# Designing a minibinder against serine acetyltransferase

A phenylalanine stands out from a largely hydrophobic strand of our target, serine acetyltransferase from Bacteroidales, and a strand, a loop and a helix of the starting 91-residue minibinder all converge on it. Every structure and every effect on binding here is a computer's prediction, not a measurement.

Target sequence: MDRDCIYLILFFLRVATKARVGKNCLITPEVVIGTKHTFDNVPTIGDNVEIALRAKIIGKVFIGNNVVIAPNLVVVKDIPDNCVVSGIPAKIIKKDGIKVNSN

Starting binder: DPYINLLVVFVIDRKGKTGVFPVRISEEDYEEAAREVVRLLRKRYKNIRVLGEEYARGFNTSLIENLDERLERGFPSPVEEAVEEIKRFLN

The predicted pose of the binder on its target:
């Protein structure tokens, strides 16, 4: 990084006005925190959540604390605390630091 | 409108100090608003480099806490006001 430069990073974010987002969350570019069907169906997102590039969190869903949401994911179901969610379709791949096996 | 559209400007000054500046925009013109922010800052500062979105990790999201209440109070700033806030941060 050039010591004589000012650096800018500019990106777009679209957020439902009634959504709730906790503290210390990591939001990356082109994330959508959105409604489903009605204005009141909005996400509630806990503390220390990482929402990776282009992920979409849609509708009346509750995202717990200490959650990692992988890039490009569309989240439409609740996610408990301490989870890593990945894949298409979205599924929990780690919980409380432990890999979750699913069929 | 059930949504707010934000241009987020992440700034790294010459000493490596970071700031995050949300800018209210219309949905239709995110790219034009981004160009206008850069254009206005380049009137004052010669050495501005724009980085790709991959460099945007780690910014604080408290900017969107209590969004309904803050929207009534004029959050986030329109382009011209946001640029002035960035200038104050850089000075």

That phenylalanine is target Phe12. The binder's first and third strands flank the target strand that carries it, pairing with it through backbone hydrogen bonds. Each design below alters the binder and is compared with the working design, the best so far, which at first is the starting sequence.

## 1. Pro2→Ala

If we introduce Pro2→Ala, we see steady predicted binding. In this loop before the first strand, alanine keeps proline's backbone hydrogen bonds to target Thr17 and its contact with target Phe39. The ring appears dispensable, but without a gain, proline stays.

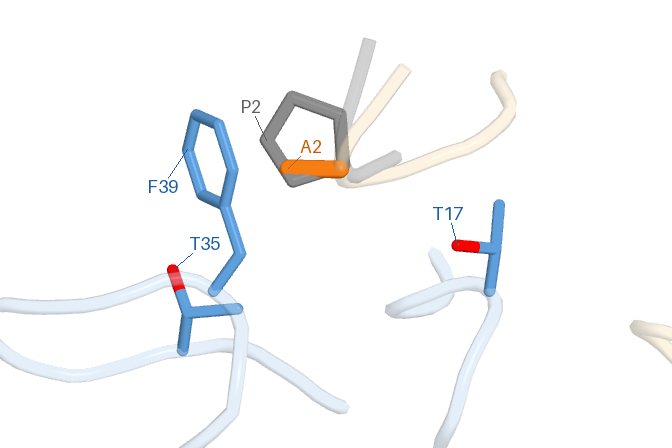
Pro2→Ala near target Thr17, Thr35 and Phe39, with the old side chain gray, the new one orange and the target's residues blue. In every panel, a dashed line is a polar contact in that particular model; the description keeps to bonds found in a majority of the models.

## 2. Arg49→Lys

Predicted affinity after Arg49→Lys is essentially unchanged. Either residue pairs its third-strand backbone with target Ile6 and Leu8 and lies against target Tyr7. Backbone pairing needs no particular side chain, which probably explains the tolerance.

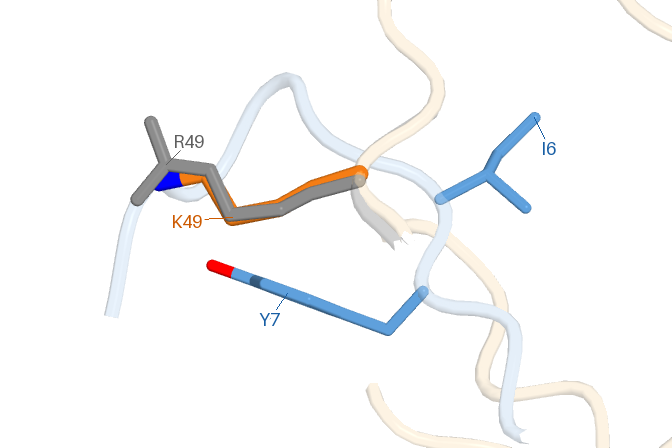
Arg49→Lys beside target Ile6 and Tyr7.

## 3. Leu6→Phe

Leu6→Phe likely makes the binder neither tighter nor looser than the working design. This first-strand position shares a backbone hydrogen bond and a hydrophobic contact with target Leu13. Phenylalanine preserves both, but its larger ring finds no new partner.

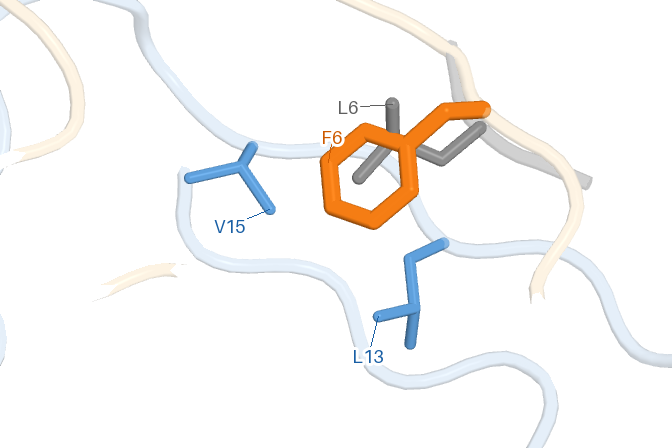
Leu6→Phe beside target Leu13 and Val15.

## 4. Glu53→Pro

With Glu53→Pro, we expect binding to hold steady. The loop glutamate touches target Pro29 but sits near the like charge of target Glu30. Proline makes no lasting contact, so the lost packing may offset any relief from repulsion.

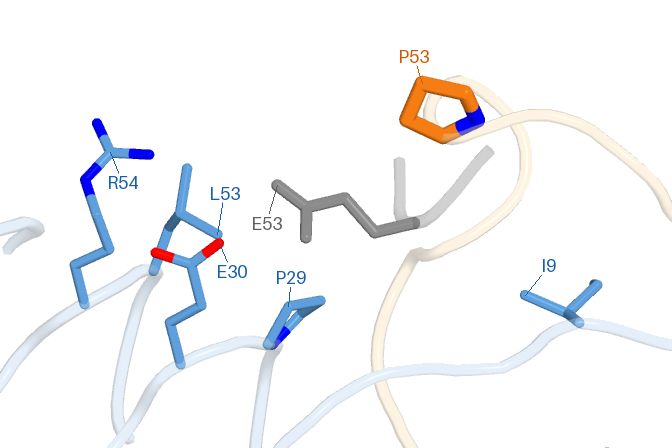
Glu53→Pro near target Pro29, Glu30 and Arg54.

## 5. Glu27→Asp + Ala34→Ser + Glu53→Gln

Computed affinity after Glu27→Asp + Ala34→Ser + Glu53→Gln is about the same. The shorter aspartate loses the loop's salt bridge to target Arg14, while Ser34 in the first helix only grazes target Leu10, as alanine does. Gln53 replaces the repulsion from target Glu30 with a hydrogen bond and touches target Phe11 and Pro29. Gain and loss may cancel, though we cannot separate them. We still hold the starting sequence.

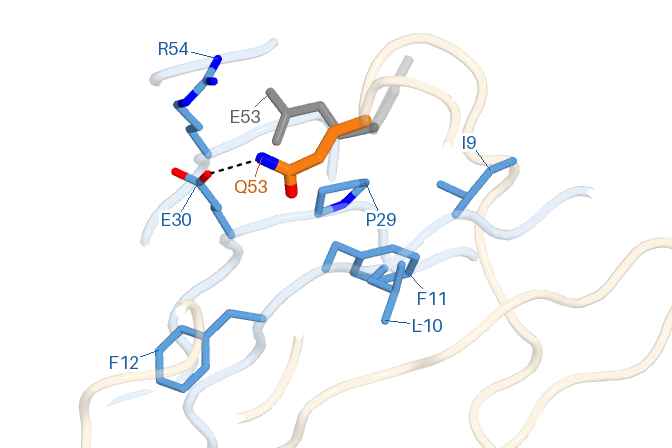
Glu53→Gln near target Phe11, Pro29 and Glu30.

## 6. Phe10→Thr

Phe10→Thr likely makes a tighter binder. Threonine keeps the first strand's backbone hydrogen bond to target Ile9 but gives up the ring's contact with it. Elsewhere, binder Phe59 and Thr61 gain backbone bonds to target Ile27 and Cys25, while binder Tyr30 loses its hold on target Leu10 and Phe11. Removing the bulky ring may let the binder settle differently, although the local contacts do not explain the gain. This becomes the working design.

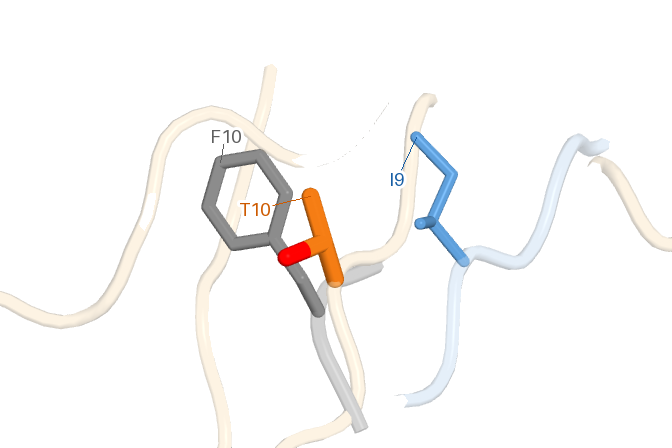
Phe10→Thr beside target Ile9.

## 7. Val50→Thr

If we introduce Val50→Thr, predicted binding stays level. Both residues merely brush target Leu8 and Leu10 from the third strand. Threonine has nearly valine's shape, and so light a contact seems indifferent to the added hydroxyl.

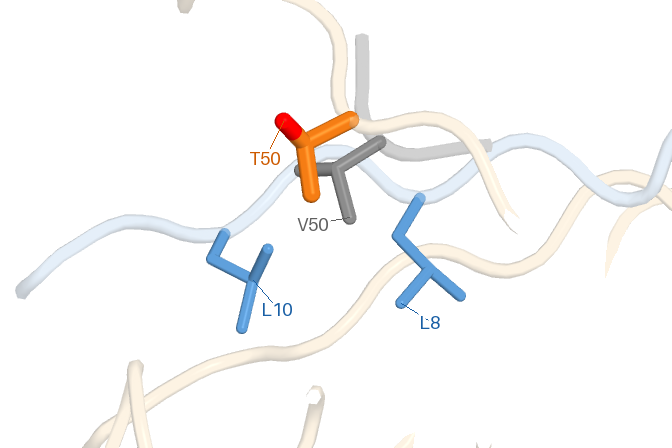
Val50→Thr near target Leu8 and Leu10.

## 8. Asp68→Glu

Modelled affinity after Asp68→Glu is much as before. In the working design, this second-helix aspartate forms a salt bridge with target Arg20. The longer glutamate still touches that arginine but loses the bridge, which apparently contributes little.

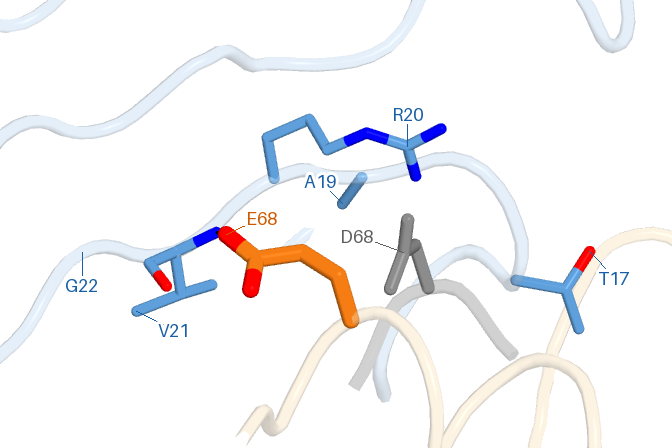
Asp68→Glu near target Thr17, Arg20 and Val21.

## 9. Glu28→Tyr + Ala34→Gly + Tyr55→Ala

Glu28→Tyr + Ala34→Gly + Tyr55→Ala likely leaves the binder neither tighter nor looser. Loop position 28 has no stable target partner with either residue, and position 34 remains on the fringe of target Leu10. Ala55 gives up tyrosine's contact with target Ile9, while binder Glu53 gains a salt bridge to target Arg54, which may compensate.

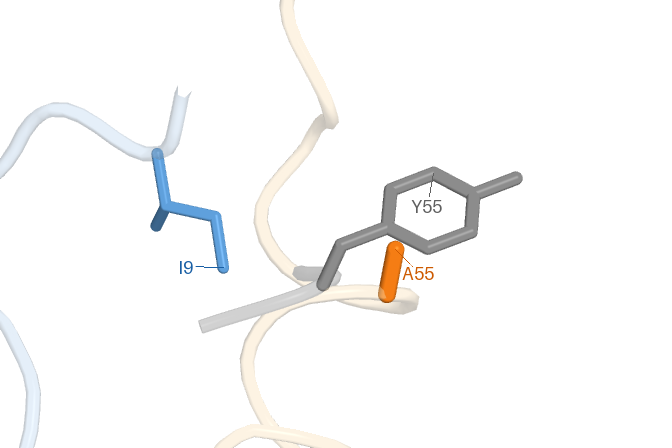
Tyr55→Ala near target Ile9.

## 10. Ala56→Gly

With Ala56→Gly, the prediction is for steady binding. The loop alanine's methyl group rests against target Phe11 and Pro29, whereas glycine only skims Pro29. This small contact seems expendable. The working design still carries Phe10→Thr alone.

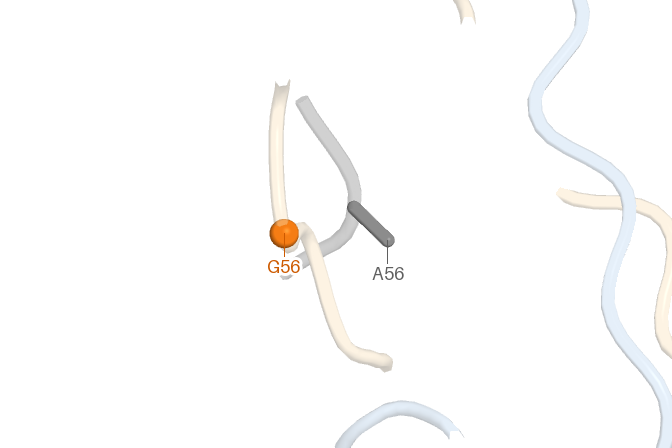
Ala56→Gly, with the old binder laid onto the new pose and no target residue close enough to be drawn.

## 11. Tyr30→Arg + Asn47→Arg + Arg49→Ala

Predicted affinity after Tyr30→Arg + Asn47→Arg + Arg49→Ala is improved. Arg30, in the first helix, maintains tyrosine's contact with target Phe12 and adds a salt bridge to target Glu30. Arg47, in the third strand, keeps the backbone bond to target Ile6 and the contact with target Cys5, and now touches target Asp4 and forms a salt bridge with target Asp2. Ala49 lets go of target Cys5 but preserves the strand pairing and the contact with target Tyr7.

Arginine suits these sites because its hydrocarbon stem can lie along one neighbor while its charged tip reaches an acid. The new salt bridges are a plausible cause, but no substitution is tested alone. All three enter the working design.

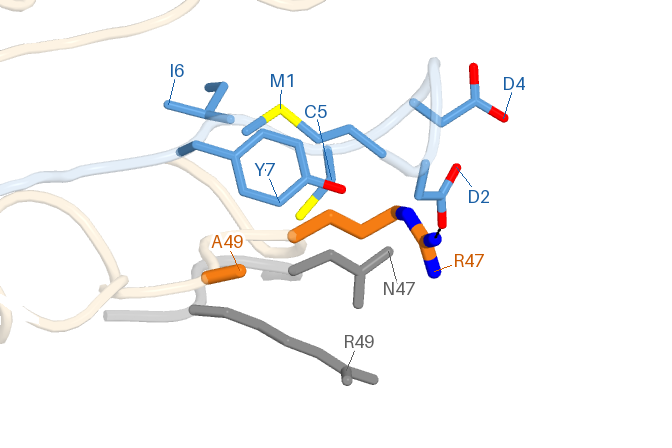
Arg49→Ala + Asn47→Arg near target Asp2, Asp4, Cys5, Ile6 and Tyr7.

## 12. Thr10→Leu

Thr10→Leu is expected to bind about as tightly as the working design. Leucine keeps the backbone bond to target Ile9 and adds side-chain contact with target Ile9 and Phe11. Since polar threonine and nonpolar leucine fare alike, the earlier gain probably owes more to removing the ring than to adding a hydroxyl. Threonine stays.

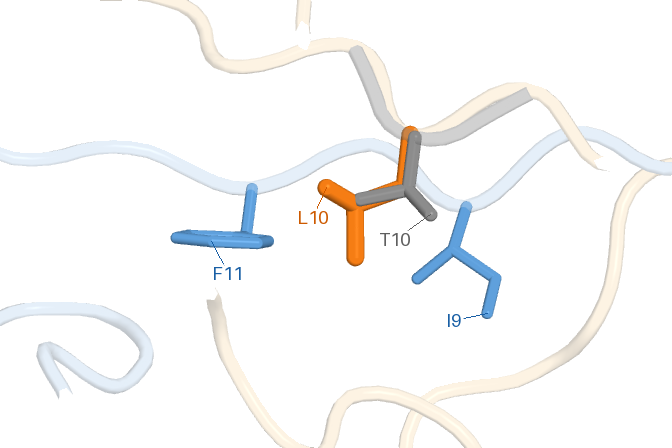
Thr10→Leu beside target Ile9 and Phe11.

## 13. Val8→Pro

If we introduce Val8→Pro, we see looser predicted binding. Proline still touches target Phe11 and Leu13, but valine's backbone hydrogen bond to Phe11 disappears. Proline has no amide hydrogen to donate and fits poorly within a strand, so the likely cause is broken pairing in the middle of the first strand. We keep valine.

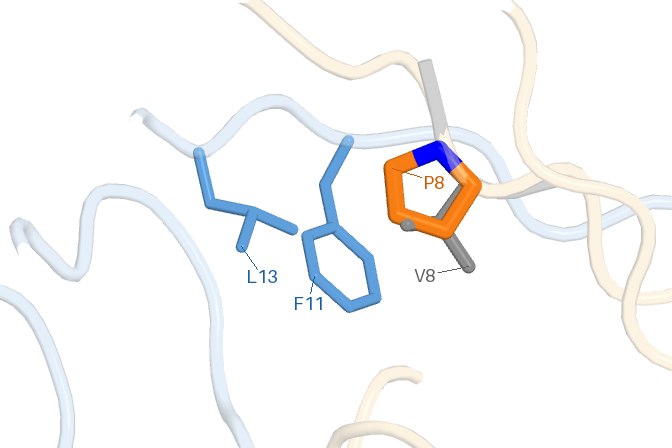
Val8→Pro beside target Phe11 and Leu13.

## 14. Gly58→Trp

Computed affinity after Gly58→Trp is roughly unchanged. The loop glycine lightly brushes target Phe11 and the stretch from target Leu26 to Thr28, and tryptophan finds no lasting partner at all. Binder Phe59 trades target Leu13 and Ile27 for Ile9, suggesting that the loop rearranges at little net cost.

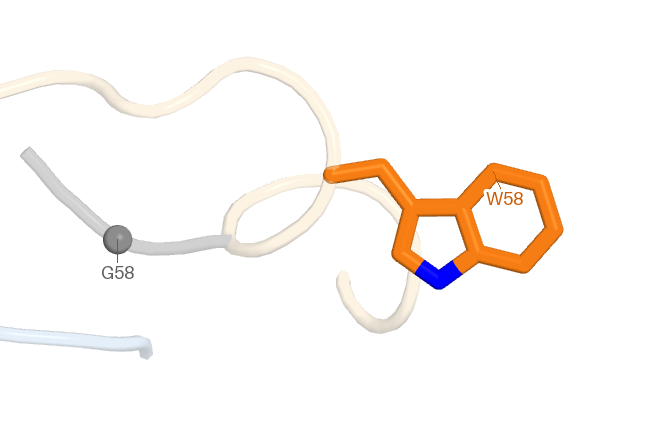
Gly58→Trp, with the old binder laid onto the new pose and no target residue near enough to be drawn.

## 15. Asn60→Lys

Asn60→Lys likely makes the binder neither tighter nor looser. Like asparagine, this loop lysine touches and hydrogen-bonds to target Asn24, and it also reaches target Leu26. Binder Ser62 meanwhile loses its bond to the backbone of target Asn24, perhaps evening the exchange.

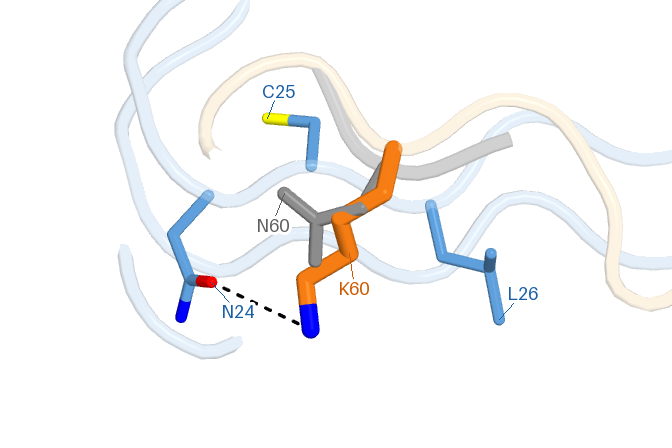
Asn60→Lys beside target Asn24, Cys25 and Leu26.

## 16. Tyr3→His + Leu51→Phe + Thr61→Lys

With Tyr3→His + Leu51→Phe + Thr61→Lys, modelled binding holds steady. In the first strand, His3 keeps most of tyrosine's contacts and trades a hydrogen bond with target Thr35 for one with target Arg14. In the third, Phe51 loses contact with target Ile9 but extends backbone pairing from target Leu8 to Leu10. Lys61 abandons the loop's backbone bonds around target Cys25. Either those bonds matter little or the other substitutions make up for them.

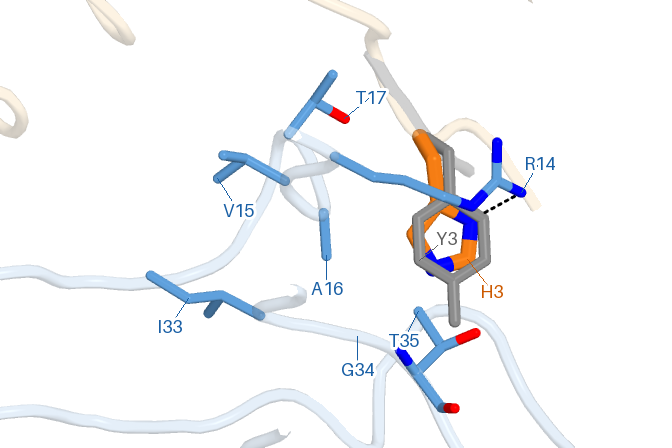
Tyr3→His near target Arg14, Val15, Ala16 and Thr35.

## 17. Ile4→Val

Predicted affinity after Ile4→Val is improved. The first strand's backbone bond to target Val15 remains, while the side chain, one carbon shorter, shifts its contact from target Thr17 to Val15. Valine favors strands and may nestle better against this hydrophobic partner, though so small a change explains the gain only tentatively. Val4 joins the working design.

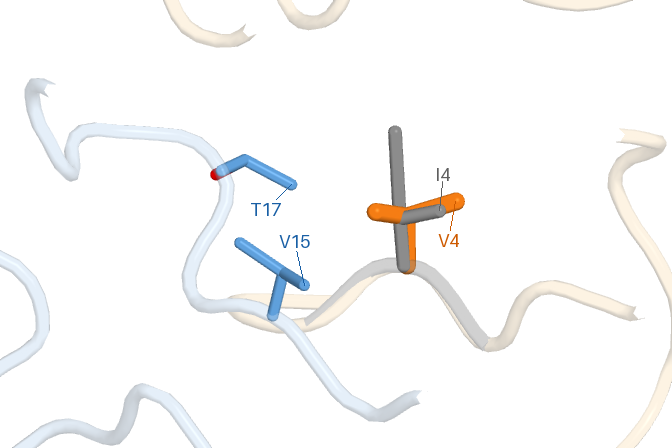
Ile4→Val beside target Val15 and Thr17.

## 18. Leu7→Tyr + Val38→Met + Leu51→Pro

Leu7→Tyr + Val38→Met + Leu51→Pro likely makes a far looser binder. Tyr7, in the first strand, keeps target Leu10 but exchanges target Phe12 for Phe11. Met38, in the first helix, loses valine's contact with target Leu10 and only grazes target Leu8. Pro51 still touches target Ile9 but loses target Tyr7 and the backbone bond to target Leu8.

Proline is a natural suspect, given design 13 and the pairing that phenylalanine preserves here in design 16. However, the disturbed packing around target Leu10 and Phe12 may share the blame. We carry none of these forward.

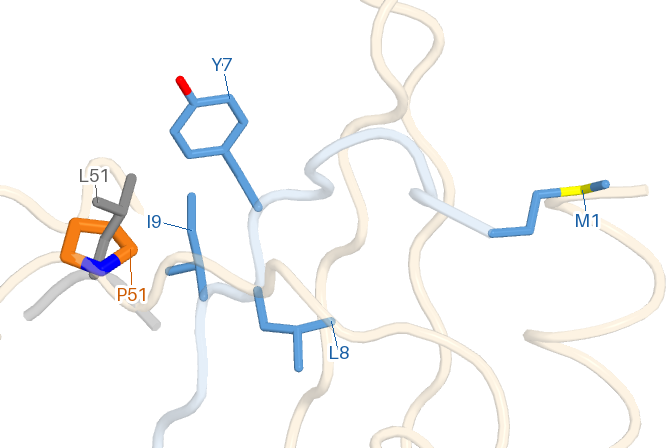
Leu51→Pro near target Tyr7, Leu8 and Ile9.

## What this target wants from a binder

Design 17 is the best overall, combining Ile4→Val + Phe10→Thr + Tyr30→Arg + Asn47→Arg + Arg49→Ala. It is predicted to bind far better than the starting sequence, and its interface is modelled with confidence.

Final binder: DPYVNLLVVTVIDRKGKTGVFPVRISEEDREEAAREVVRLLRKRYKRIAVLGEEYARGFNTSLIENLDERLERGFPSPVEEAVEEIKRFLN

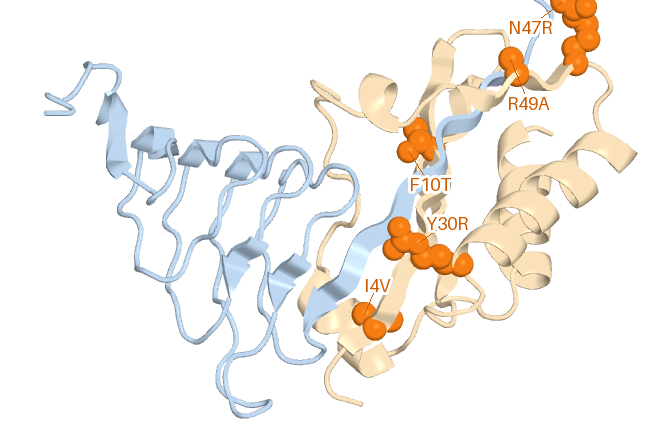
The whole final complex, with the target pale blue, the binder pale orange and the side chains that differ from the start as orange spheres.

The predictions favor unbroken backbone pairing on both sides of the target strand. Binder positions 4, 6, 8, 10 and 12 pair along target Val15 to Tyr7, while positions 47, 49 and 51 hold target Ile6 and Leu8. These positions call for strand-compatible residues, with valine preferred to isoleucine at 4 and threonine preferred to phenylalanine at 10, where leucine serves about as well as threonine.

Around this pairing, the favored design covers target Leu8, Leu10 and Phe12 with hydrophobic side chains, including binder Leu7, Val9, Val11, Ile25, Val37, Val38 and Leu41. It also sets binder Arg30 and Arg47 against target Glu30 and Asp2, alongside a small Ala49, a combination supported only as a group.

The predictions argue against proline within the paired strands, clearly at position 8 and probably at 51. The loop from binder position 53 to 61 tolerates varied side chains, but neither added bulk nor extra contacts there bring a predicted gain.